The target is acylphosphatase from Methylococcaceae: MNTIHIIVSGRVQGVYFRAHTKKQAIKQGITGFVSNKKDGSVEIVACANQQSLDSFVSWCNKGPLLAKVSNVLVNDHSITESFTQFEIR
The starting binder is a nanobody, numbered sequentially along the chain: EVQLVESGGGLVQTGDSLRLSCAASGSISRGGIYAWFRQAPGKQRELVARVKNPNTIYYADFAKVRFTISRDTAKQTVYLQMSSLRPEDTAVYYCAVVDPVGGYWGQGTQVTVSS

Folding the sequences together gives this model.
């Protein structure tokens, strides 16, 4: 199990990005959260096995069909929280 | 299962008007965002316009003056009224819808504008 921090940039708010992120996360067994940031980006914290996280990051590069993702920044994150579900914040 | 069917494409002359329609079958949530994209040969698919509700409409710069998007919520139908058509508007036009559950594409309808 590993936890990563993801910042998705581009035209990514107002296109149901968070809702589709939650659907994708549940499908892949990922816990954590997704939120809109004030700068227009989408922030995701995701916890799962590495295979699931790699697939999830690949999805983040595409997003829902109305999104135009310009960059996906991924960092490893120290586990300071435990998550039992995937939330929209 | 949601399916989108475009209609109204065809061959027209420069300066003509054309109205595209896209009807959705199946259930789309009330907050669905309806959009038109286009793809010219050898180019990437690009957003033309999108609508969520009558007060939330976006147009690409090339479309702002000449094109109007609208929807009929009761019929689950989105329209693109295109006027003053130019040869550079030649493309396959695709209907798209996104809601919290899913995202859907139509098959596309060809618009060809001759000089």
């Amino acid at each position: 199990m590993n936890t990563i921090h993801i910042i998705v940039s581009g035209r990514v708010q107002g296109v149901y990005f968070r809702a589709h992120t939650k659907k994708q996360a549940i499908k892949q067994g990922i816990t954590g959260f997704v939120s809109n940031k004030k700068d227009g980006s989408v922030e995701i914290v995701a916890c799962a096995n590495q295979q699931s996280l790699d697939s999830f990051v690949s999805w983040c590069n595409k997003g829902p069909l109305l999104a135009k993702v310009s960059n996906v920044l991924v960092n490893d994150h120290s586990i300071t929280e435990s998550f039992t579900q995937f939330e929209i914040r | 299962e949601v399916q989108l069917v475009e209609s109204g494409g065809g061959l027209v002359q420069t300066g003509d008007s054309l109205r595209l329609s896209c009807a959705a079958s199946g259930s789309i949530s009330r907050g669905g965002i309806y959009a038109w994209f286009r793809q010219a040969p050898g180019k990437q698919r690009e957003l033309v316009a999108r609508v969520k509700n009558p007060n939330t409409i976006y147009y690409a710069d090339f479309a702002k003056v000449r094109f109007t998007i609208s929807r009929d919520t009761a019929k689950q139908t989105v329209y693109l009224q295109m006027s003053s058509l130019r040869p550079e508007d030649t493309a396959v036009y695709y209907c798209a819808v996104v809601d919290p559950v899913g995202g859907y594409w139509g098959q596309g309808t060809q618009v060809t504008v001759s000089s």
Every structure, contact and outcome below is computed from predicted complexes, not measured in a laboratory.

The first candidate carries one edit, Y104V, late in CDR3. It is a poorer predicted binder than the template, which at this point is the starting design. In the template, Y104 only grazes the target's L65. With V104 the model offers no pose it is sure of, so the new contacts can't be read. One plausible reason is that V is smaller than Y and lacks its aromatic ring. The template stays as it was.

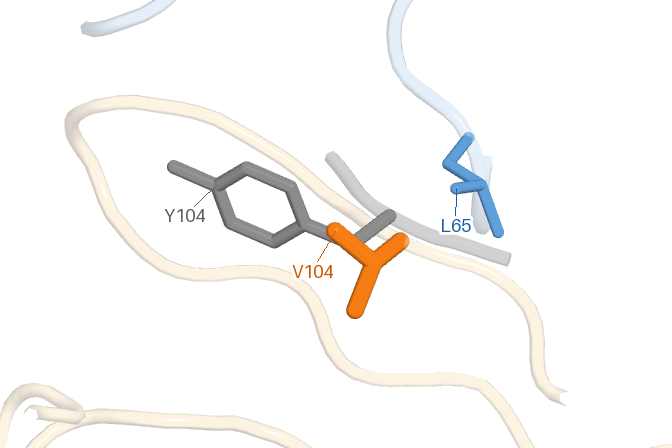
Y104V near the target's L65, with the old side chain in gray, the new one in orange and target residues in blue. These views use one predicted model apiece and draw its polar contacts as dashes; some don't hold up in repeat predictions, and the text doesn't count them.

The next candidate changes four CDR3 residues together: V98I, D99N, G102P and Y104F. It falls far behind the template in the prediction. Before the edits, V98 packs against the target's H20, L65 and L66, the backbone of D99 hydrogen-bonds to H20, and G102 and Y104 lightly touch H20 and L65. Afterward, none of these contacts can be traced in a trustworthy pose. Swapping G for the rigid P may disturb the loop, but the four edits can't be separated. The template is unchanged.

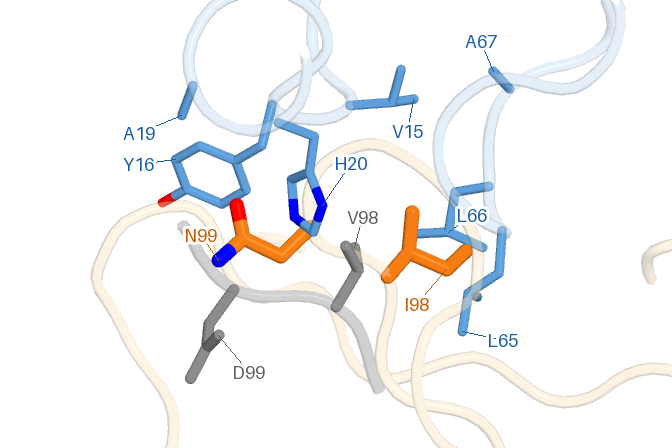
V98I and D99N, laid onto the earlier design's pose, near target residues including Y16, H20, L65 and L66.

Another four-part candidate combines I33L in CDR1 with V98I, D99A and V101Y in CDR3. It is a much poorer predicted binder. In the template, I33 packs on the target's Y16 and L66, V98 covers H20, L65 and L66, and the backbones of D99 and V101 hydrogen-bond to H20 and K23. The model is not confident where the edited residues sit. D99A removes a negative charge and V101Y adds considerable bulk, and either could contribute, but the bundle hides which edit matters. The template is kept.

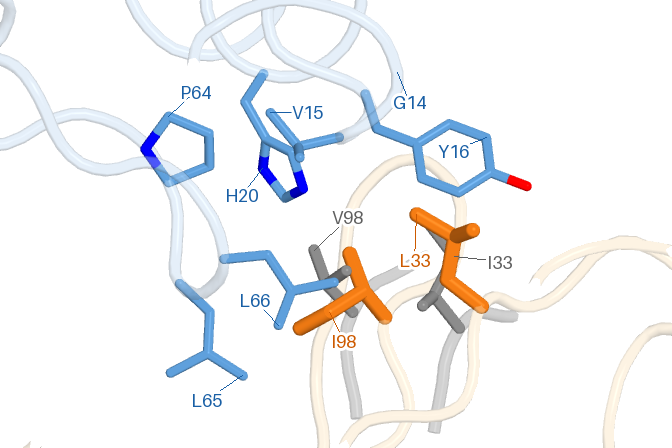
I33L and V98I near target residues including Y16, H20, L65 and L66.

Now G31E and G32A in CDR1 are joined by P100A and V101E in CDR3. This candidate comes out ahead in the prediction and becomes the new template. The backbone hydrogen bond from residue 31 to the target's Y16 survives, A32 still brushes Y16, and A100 still packs on it. The visible change is at 101, where a backbone hydrogen bond to the target's K23 gives way to a salt bridge. Negative E facing positive K is a sensible pairing, though the gain belongs to all four edits until something separates them.

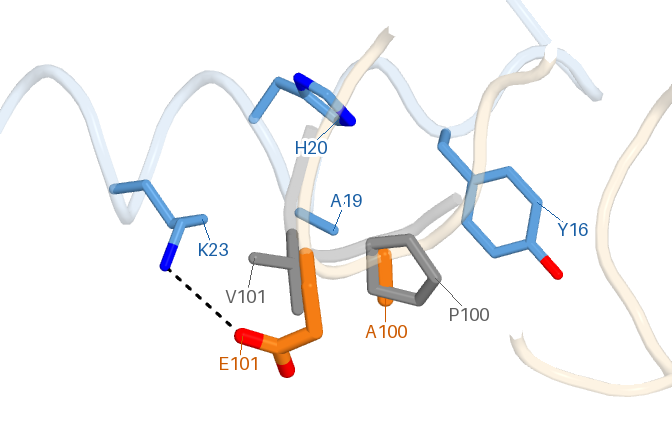
P100A and V101E near the target's Y16, A19, H20 and K23.

On this new template, a candidate takes A35L in CDR1, R50P in CDR2, and G102L and Y104F in CDR3. It is far behind in the prediction. The template's A35 lightly touches the target's L66. R50 packs on L66 too, but its positive charge lies close to the target's R11, which is also positive. G102 and Y104 make only slight contact with H20 and L65. R50P does remove the like charge, yet the model settles on no reliable arrangement. The larger side chains at 35 and 102 may crowd the interface, though no single edit can be blamed. The template holds.

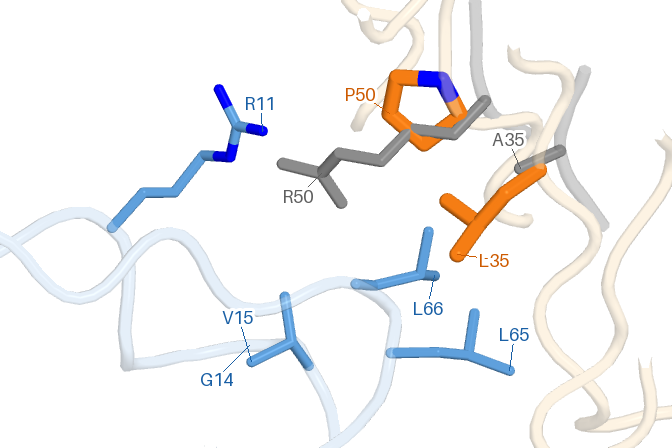
A35L and R50P, laid onto the earlier design's pose, near the target's R11, G14, V15, L65 and L66.

The following candidate pairs A35P in CDR1 with V98R, D99N and A100N in CDR3. It is a much poorer predicted binder. V98 of the template packs on the target's Y16, L65 and L66, A100 packs on Y16, and the backbone of D99 hydrogen-bonds to H20. None of this can be followed into a dependable new pose. V98R puts a charged side chain where a greasy one had been resting on L65 and L66, a likely contributor, but the other three edits could matter as well. The template does not change.

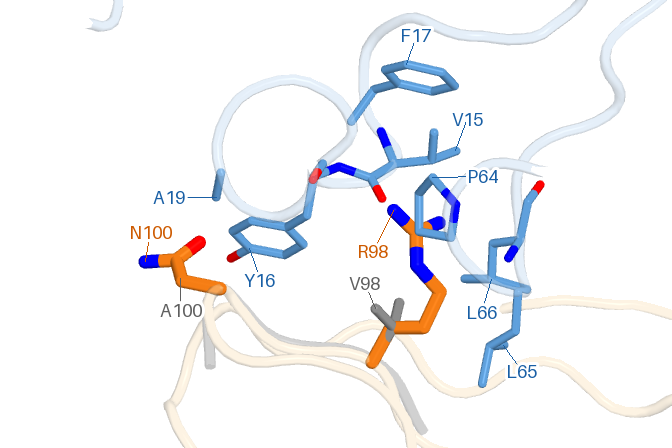
V98R and A100N, laid onto the earlier design's pose, near target residues including Y16, L65 and L66.

A single edit in CDR2, T56N, is a better predicted binder and is carried forward into the template. Its contacts offer no explanation: T56 has no lasting contact with the target, and neither does N56. Both side chains are polar and similar in size, so the change is modest. An effect through the binder's own loop is possible, but nothing here demonstrates it.

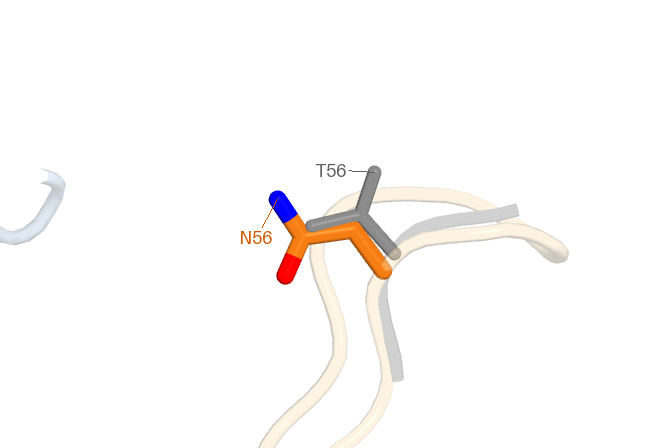
T56N in CDR2, with no target residue close enough to be drawn.

With A100F, the edit returns to CDR3, at a residue that packs on the target's Y16. The candidate comes out behind in the prediction. F100 still packs on Y16, so the contact itself isn't lost. F is much larger than A, and the likeliest reading is that this spot has little room for the extra bulk, even though one aromatic ring beside another might look attractive. The template keeps A100.

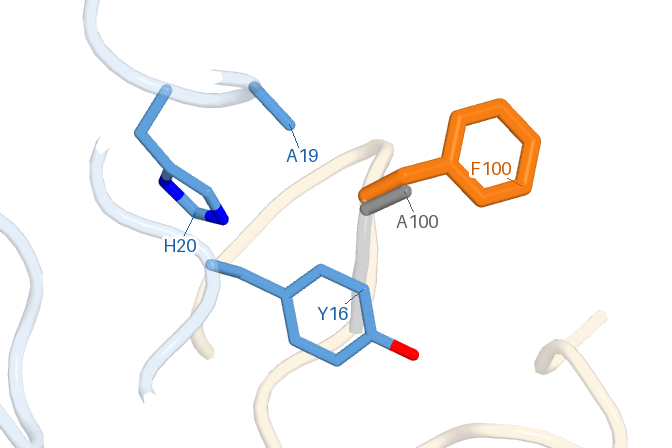
A100F near the target's Y16, A19 and H20.

Four edits spread over three loops come next: I33T in CDR1, R50S in CDR2, and D99N and G102T in CDR3. The candidate is a far poorer predicted binder, even though this time its contacts are visible. T33 keeps its packing on the target's Y16 and L66 and adds a hydrogen bond to Y16. S50 leaves the like charge near R11 behind, but only skims L66. N99 retains the backbone hydrogen bond to H20, T102 lightly meets H20 and K23, and E101 gains a backbone hydrogen bond to K23. Against that, A96 loses its packing on L65, V98 on H20 and A100 on Y16. The lost hydrophobic packing may outweigh the new polar contacts. The template stands.

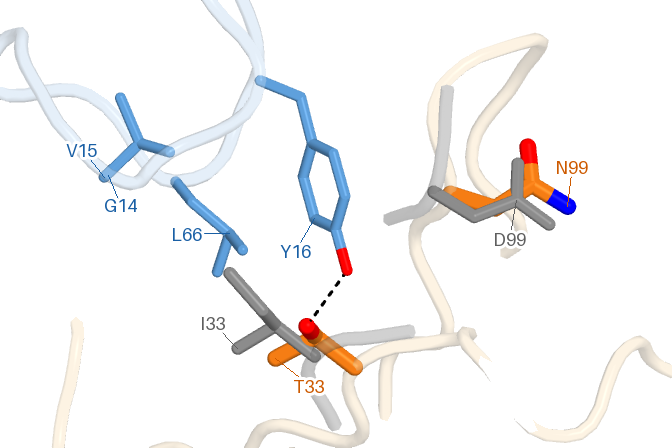
I33T and D99N near the target's G14, V15, Y16 and L66.

A100G tests the same CDR3 position with the smallest residue of all. It is a much poorer predicted binder. A100 packs on the target's Y16, and with G100 no firm pose emerges. G has no side chain carbon to offer Y16 and makes the backbone more flexible, so a loss of packing or of loop order is a reasonable inference. A100 remains in the template.

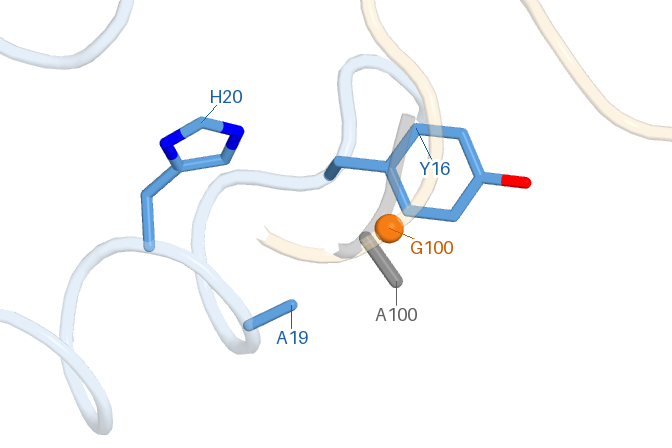
A100G near the target's Y16, A19 and H20.

D99E, also in CDR3, lengthens a side chain and keeps its negative charge. The candidate ranks behind the template in the prediction. The backbone hydrogen bond from residue 99 to the target's H20 is still present, so the trouble shows up next door: V98 no longer packs on Y16, and E101 trades its salt bridge with K23 for a backbone hydrogen bond. The extra length of E probably shifts the neighboring residues. The template retains D99.

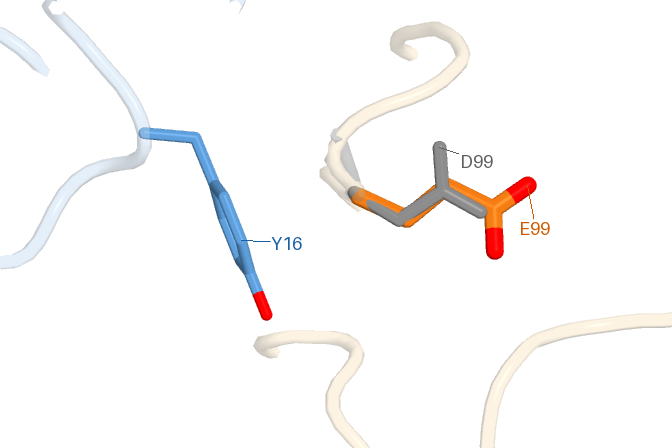
D99E near the target's Y16.

In CDR1, A32L replaces a small residue that lightly touches the target's Y16. The result is a far poorer predicted binder. L32 makes no lasting contact with the target, and elsewhere A96 stops packing on L65 and V98 on H20. L is considerably bulkier than A, so crowding is the natural suspicion. Adding a greasy side chain does not by itself add a greasy contact. The template is left alone.

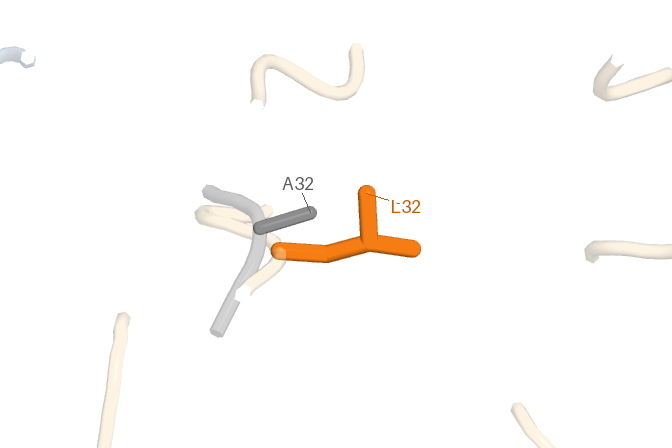
A32L in CDR1, with no target residue close enough to be drawn.

I33V, again in CDR1, trims a single carbon from the side chain. Even so, the candidate lies far behind in the prediction. V33 still packs on the target's Y16 and L66, and A35 now packs on L66 too, but A96 loses its packing on L65. The smaller V presumably fills the space less well, although the size of the drop is more than these contacts would suggest. I33 stays in the template.

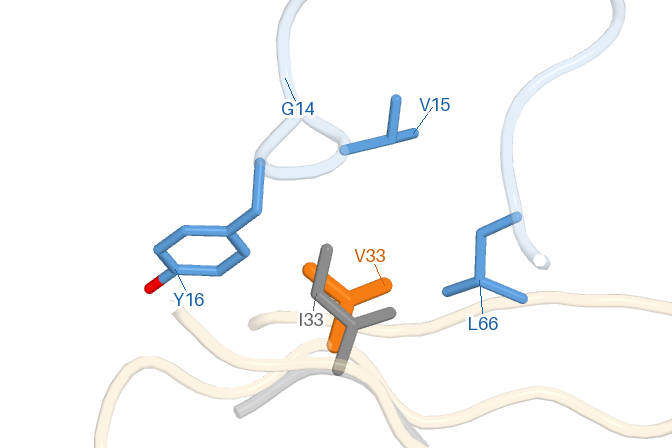
I33V near the target's G14, V15, Y16 and L66.

The CDR2 edit Y58T makes a candidate that is practically level with the template in the prediction. Y58 only lightly touches the target's R11, and T58 loses even that. Meanwhile the side chain of R50 gains a hydrogen bond to the backbone of the target's G14. These small changes may offset each other. With no clear gain, the template keeps Y58.

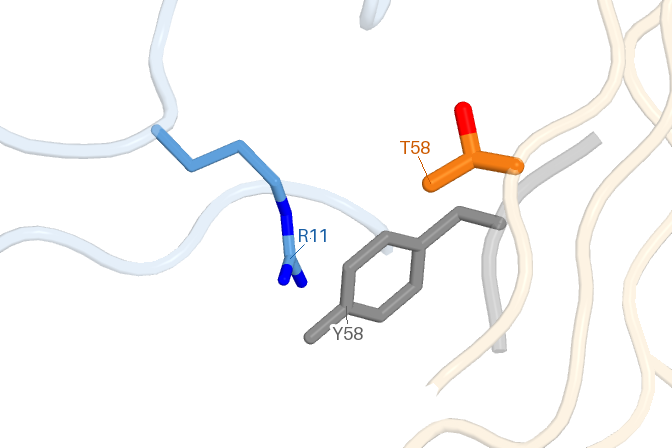
Y58T near the target's R11.

Another bundle joins I33P in CDR1 and Y58N in CDR2 to V97G and A100P in CDR3. It is a poorer predicted binder. There are real gains: P33 reaches V15 as well as Y16 and L66 on the target, N58 hydrogen-bonds to R11 and packs on it, and R50 also packs on R11. A35 now packs on L66, and E101 adds a backbone hydrogen bond to K23. G97 still touches L65 lightly, along with L66, and P100 still packs on Y16. However, E31 loses its backbone hydrogen bond to Y16, A96 its packing on L65, and V98 its packing on Y16. Two new P residues and a G may alter the loops, but the edits can't be ranked. The template is retained.

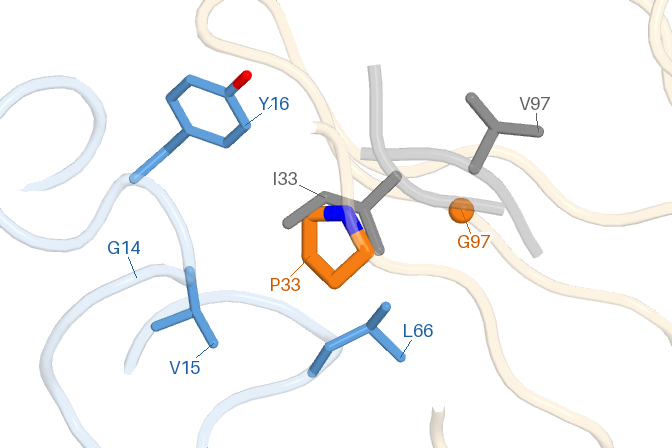
I33P and V97G near the target's G14, V15, Y16 and L66.

D99N now appears alone in CDR3, and the candidate trails the template in the prediction. N99 keeps the backbone hydrogen bond to the target's H20, while V98 loses its packing on that same residue. N is close to D in size but has no charge, which suggests that the negative charge is useful here. Together with D99E, this shows that keeping the backbone bond is not enough. The template still carries D99.

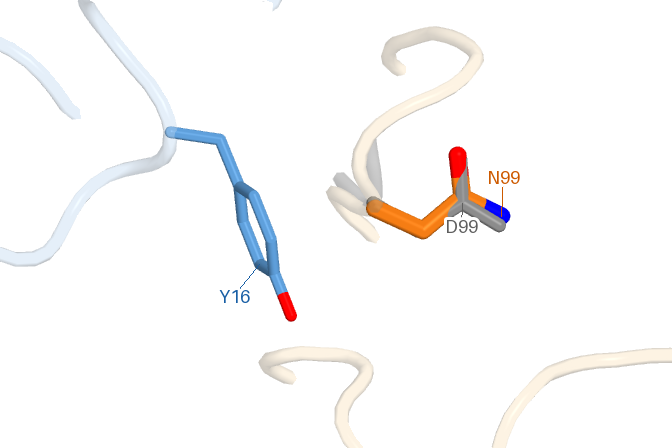
D99N near the target's Y16.

V98L, a single CDR3 edit, gives a candidate about equal to the template in the prediction. V98 packs on the target's Y16, H20, L65 and L66. L98 touches all four and adds V15 and P64. Both side chains are hydrophobic, which suits this patch, yet the wider reach of L brings no predicted advantage, and the contacts don't say why. V98 is kept.

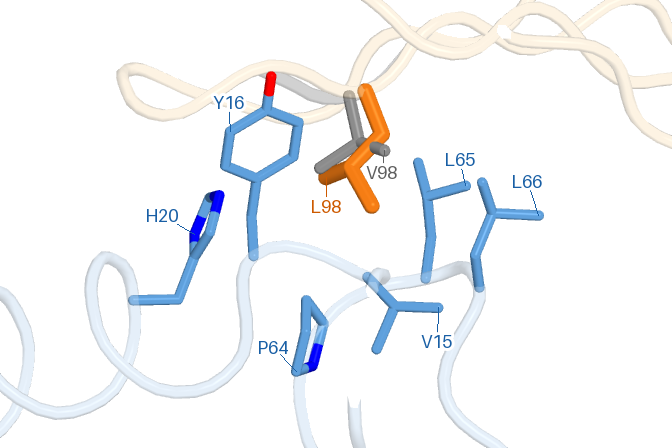
V98L near target residues including Y16, H20, L65 and L66.

D99L puts a hydrophobic side chain at the CDR3 position just examined. It is a far poorer predicted binder. The template's D99 hydrogen-bonds through its backbone to the target's H20, and with L99 the model can't commit to a pose. L lacks both the charge and the polarity of D, a likely reason for the fall. D99 remains.

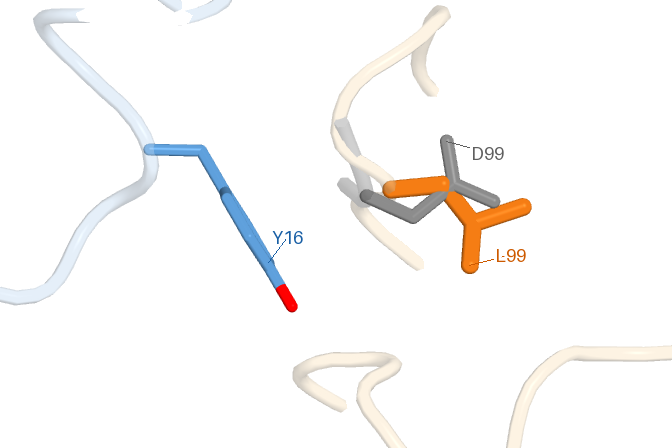
D99L near the target's Y16.

In CDR2, R50D reverses the charge of a side chain. The candidate is a better predicted binder and replaces the template. R50 had sat close to the target's R11, positive beside positive. D50 forms a salt bridge with R11 and also packs on L66. Because this edit stands alone, the predicted gain can be assigned to it, and the swap from like to opposite charges is the most likely cause.

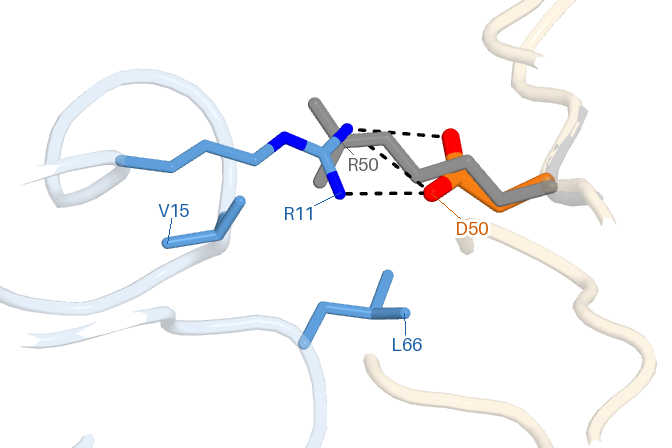
R50D near the target's R11, V15 and L66.

That last candidate is the best design overall, a far better predicted binder than the starting one, with G31E, G32A, R50D, T56N, P100A and V101E in place: EVQLVESGGGLVQTGDSLRLSCAASGSISREAIYAWFRQAPGKQRELVADVKNPNNIYYADFAKVRFTISRDTAKQTVYLQMSSLRPEDTAVYYCAVVDAEGGYWGQGTQVTVSS

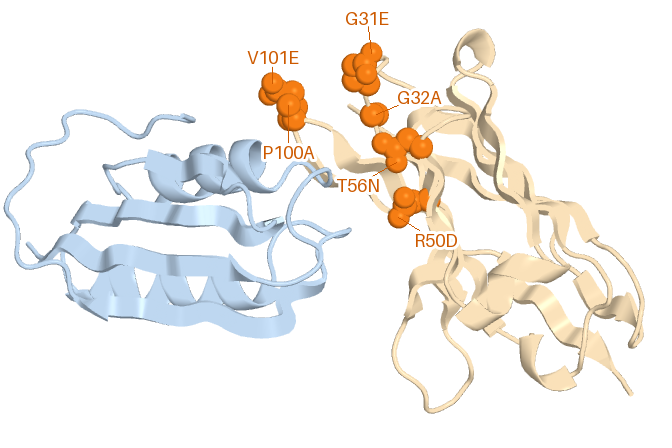
The whole final complex, with the target in pale blue, the binder in pale orange and the side chains that differ from the start as orange spheres.

What the predictions favor for this target is a hydrophobic center with acidic side chains around it. The center rests on the target's Y16, L65 and L66. Position 33 favors I: V alone is much poorer, while L, T and P also fall behind, though only in bundles. Position 98 needs a hydrophobic side chain, with V and L about equal; I and R appear only in bundles that do far worse. F37, A96 and W105 add packing on L65 or L66, and losing the A96 contact accompanies several poorer candidates.

Charge matters around that center. D50 answers the target's R11, and this is the best-supported lesson because the edit was tested alone. E101 pairs with K23, but arrived with three other edits, so its own share is uncertain. D99 tolerates little: N, E and L are each poorer alone, which favors a short, negatively charged side chain.

Small residues suit the tight spots. At 100, A is favored over both F and G. At 32, A is accepted and L is strongly disfavored. Larger residues at 35 and 102 occur only in failing bundles, so caution there is sensible but unproven. Y104 is better kept than cut to V, Y58 can become T at little predicted cost, and the benefit of N56 remains unexplained. The things to avoid are positive charge facing R11, bulk at 32 or 100, and any change at 99 justified only by its backbone hydrogen bond.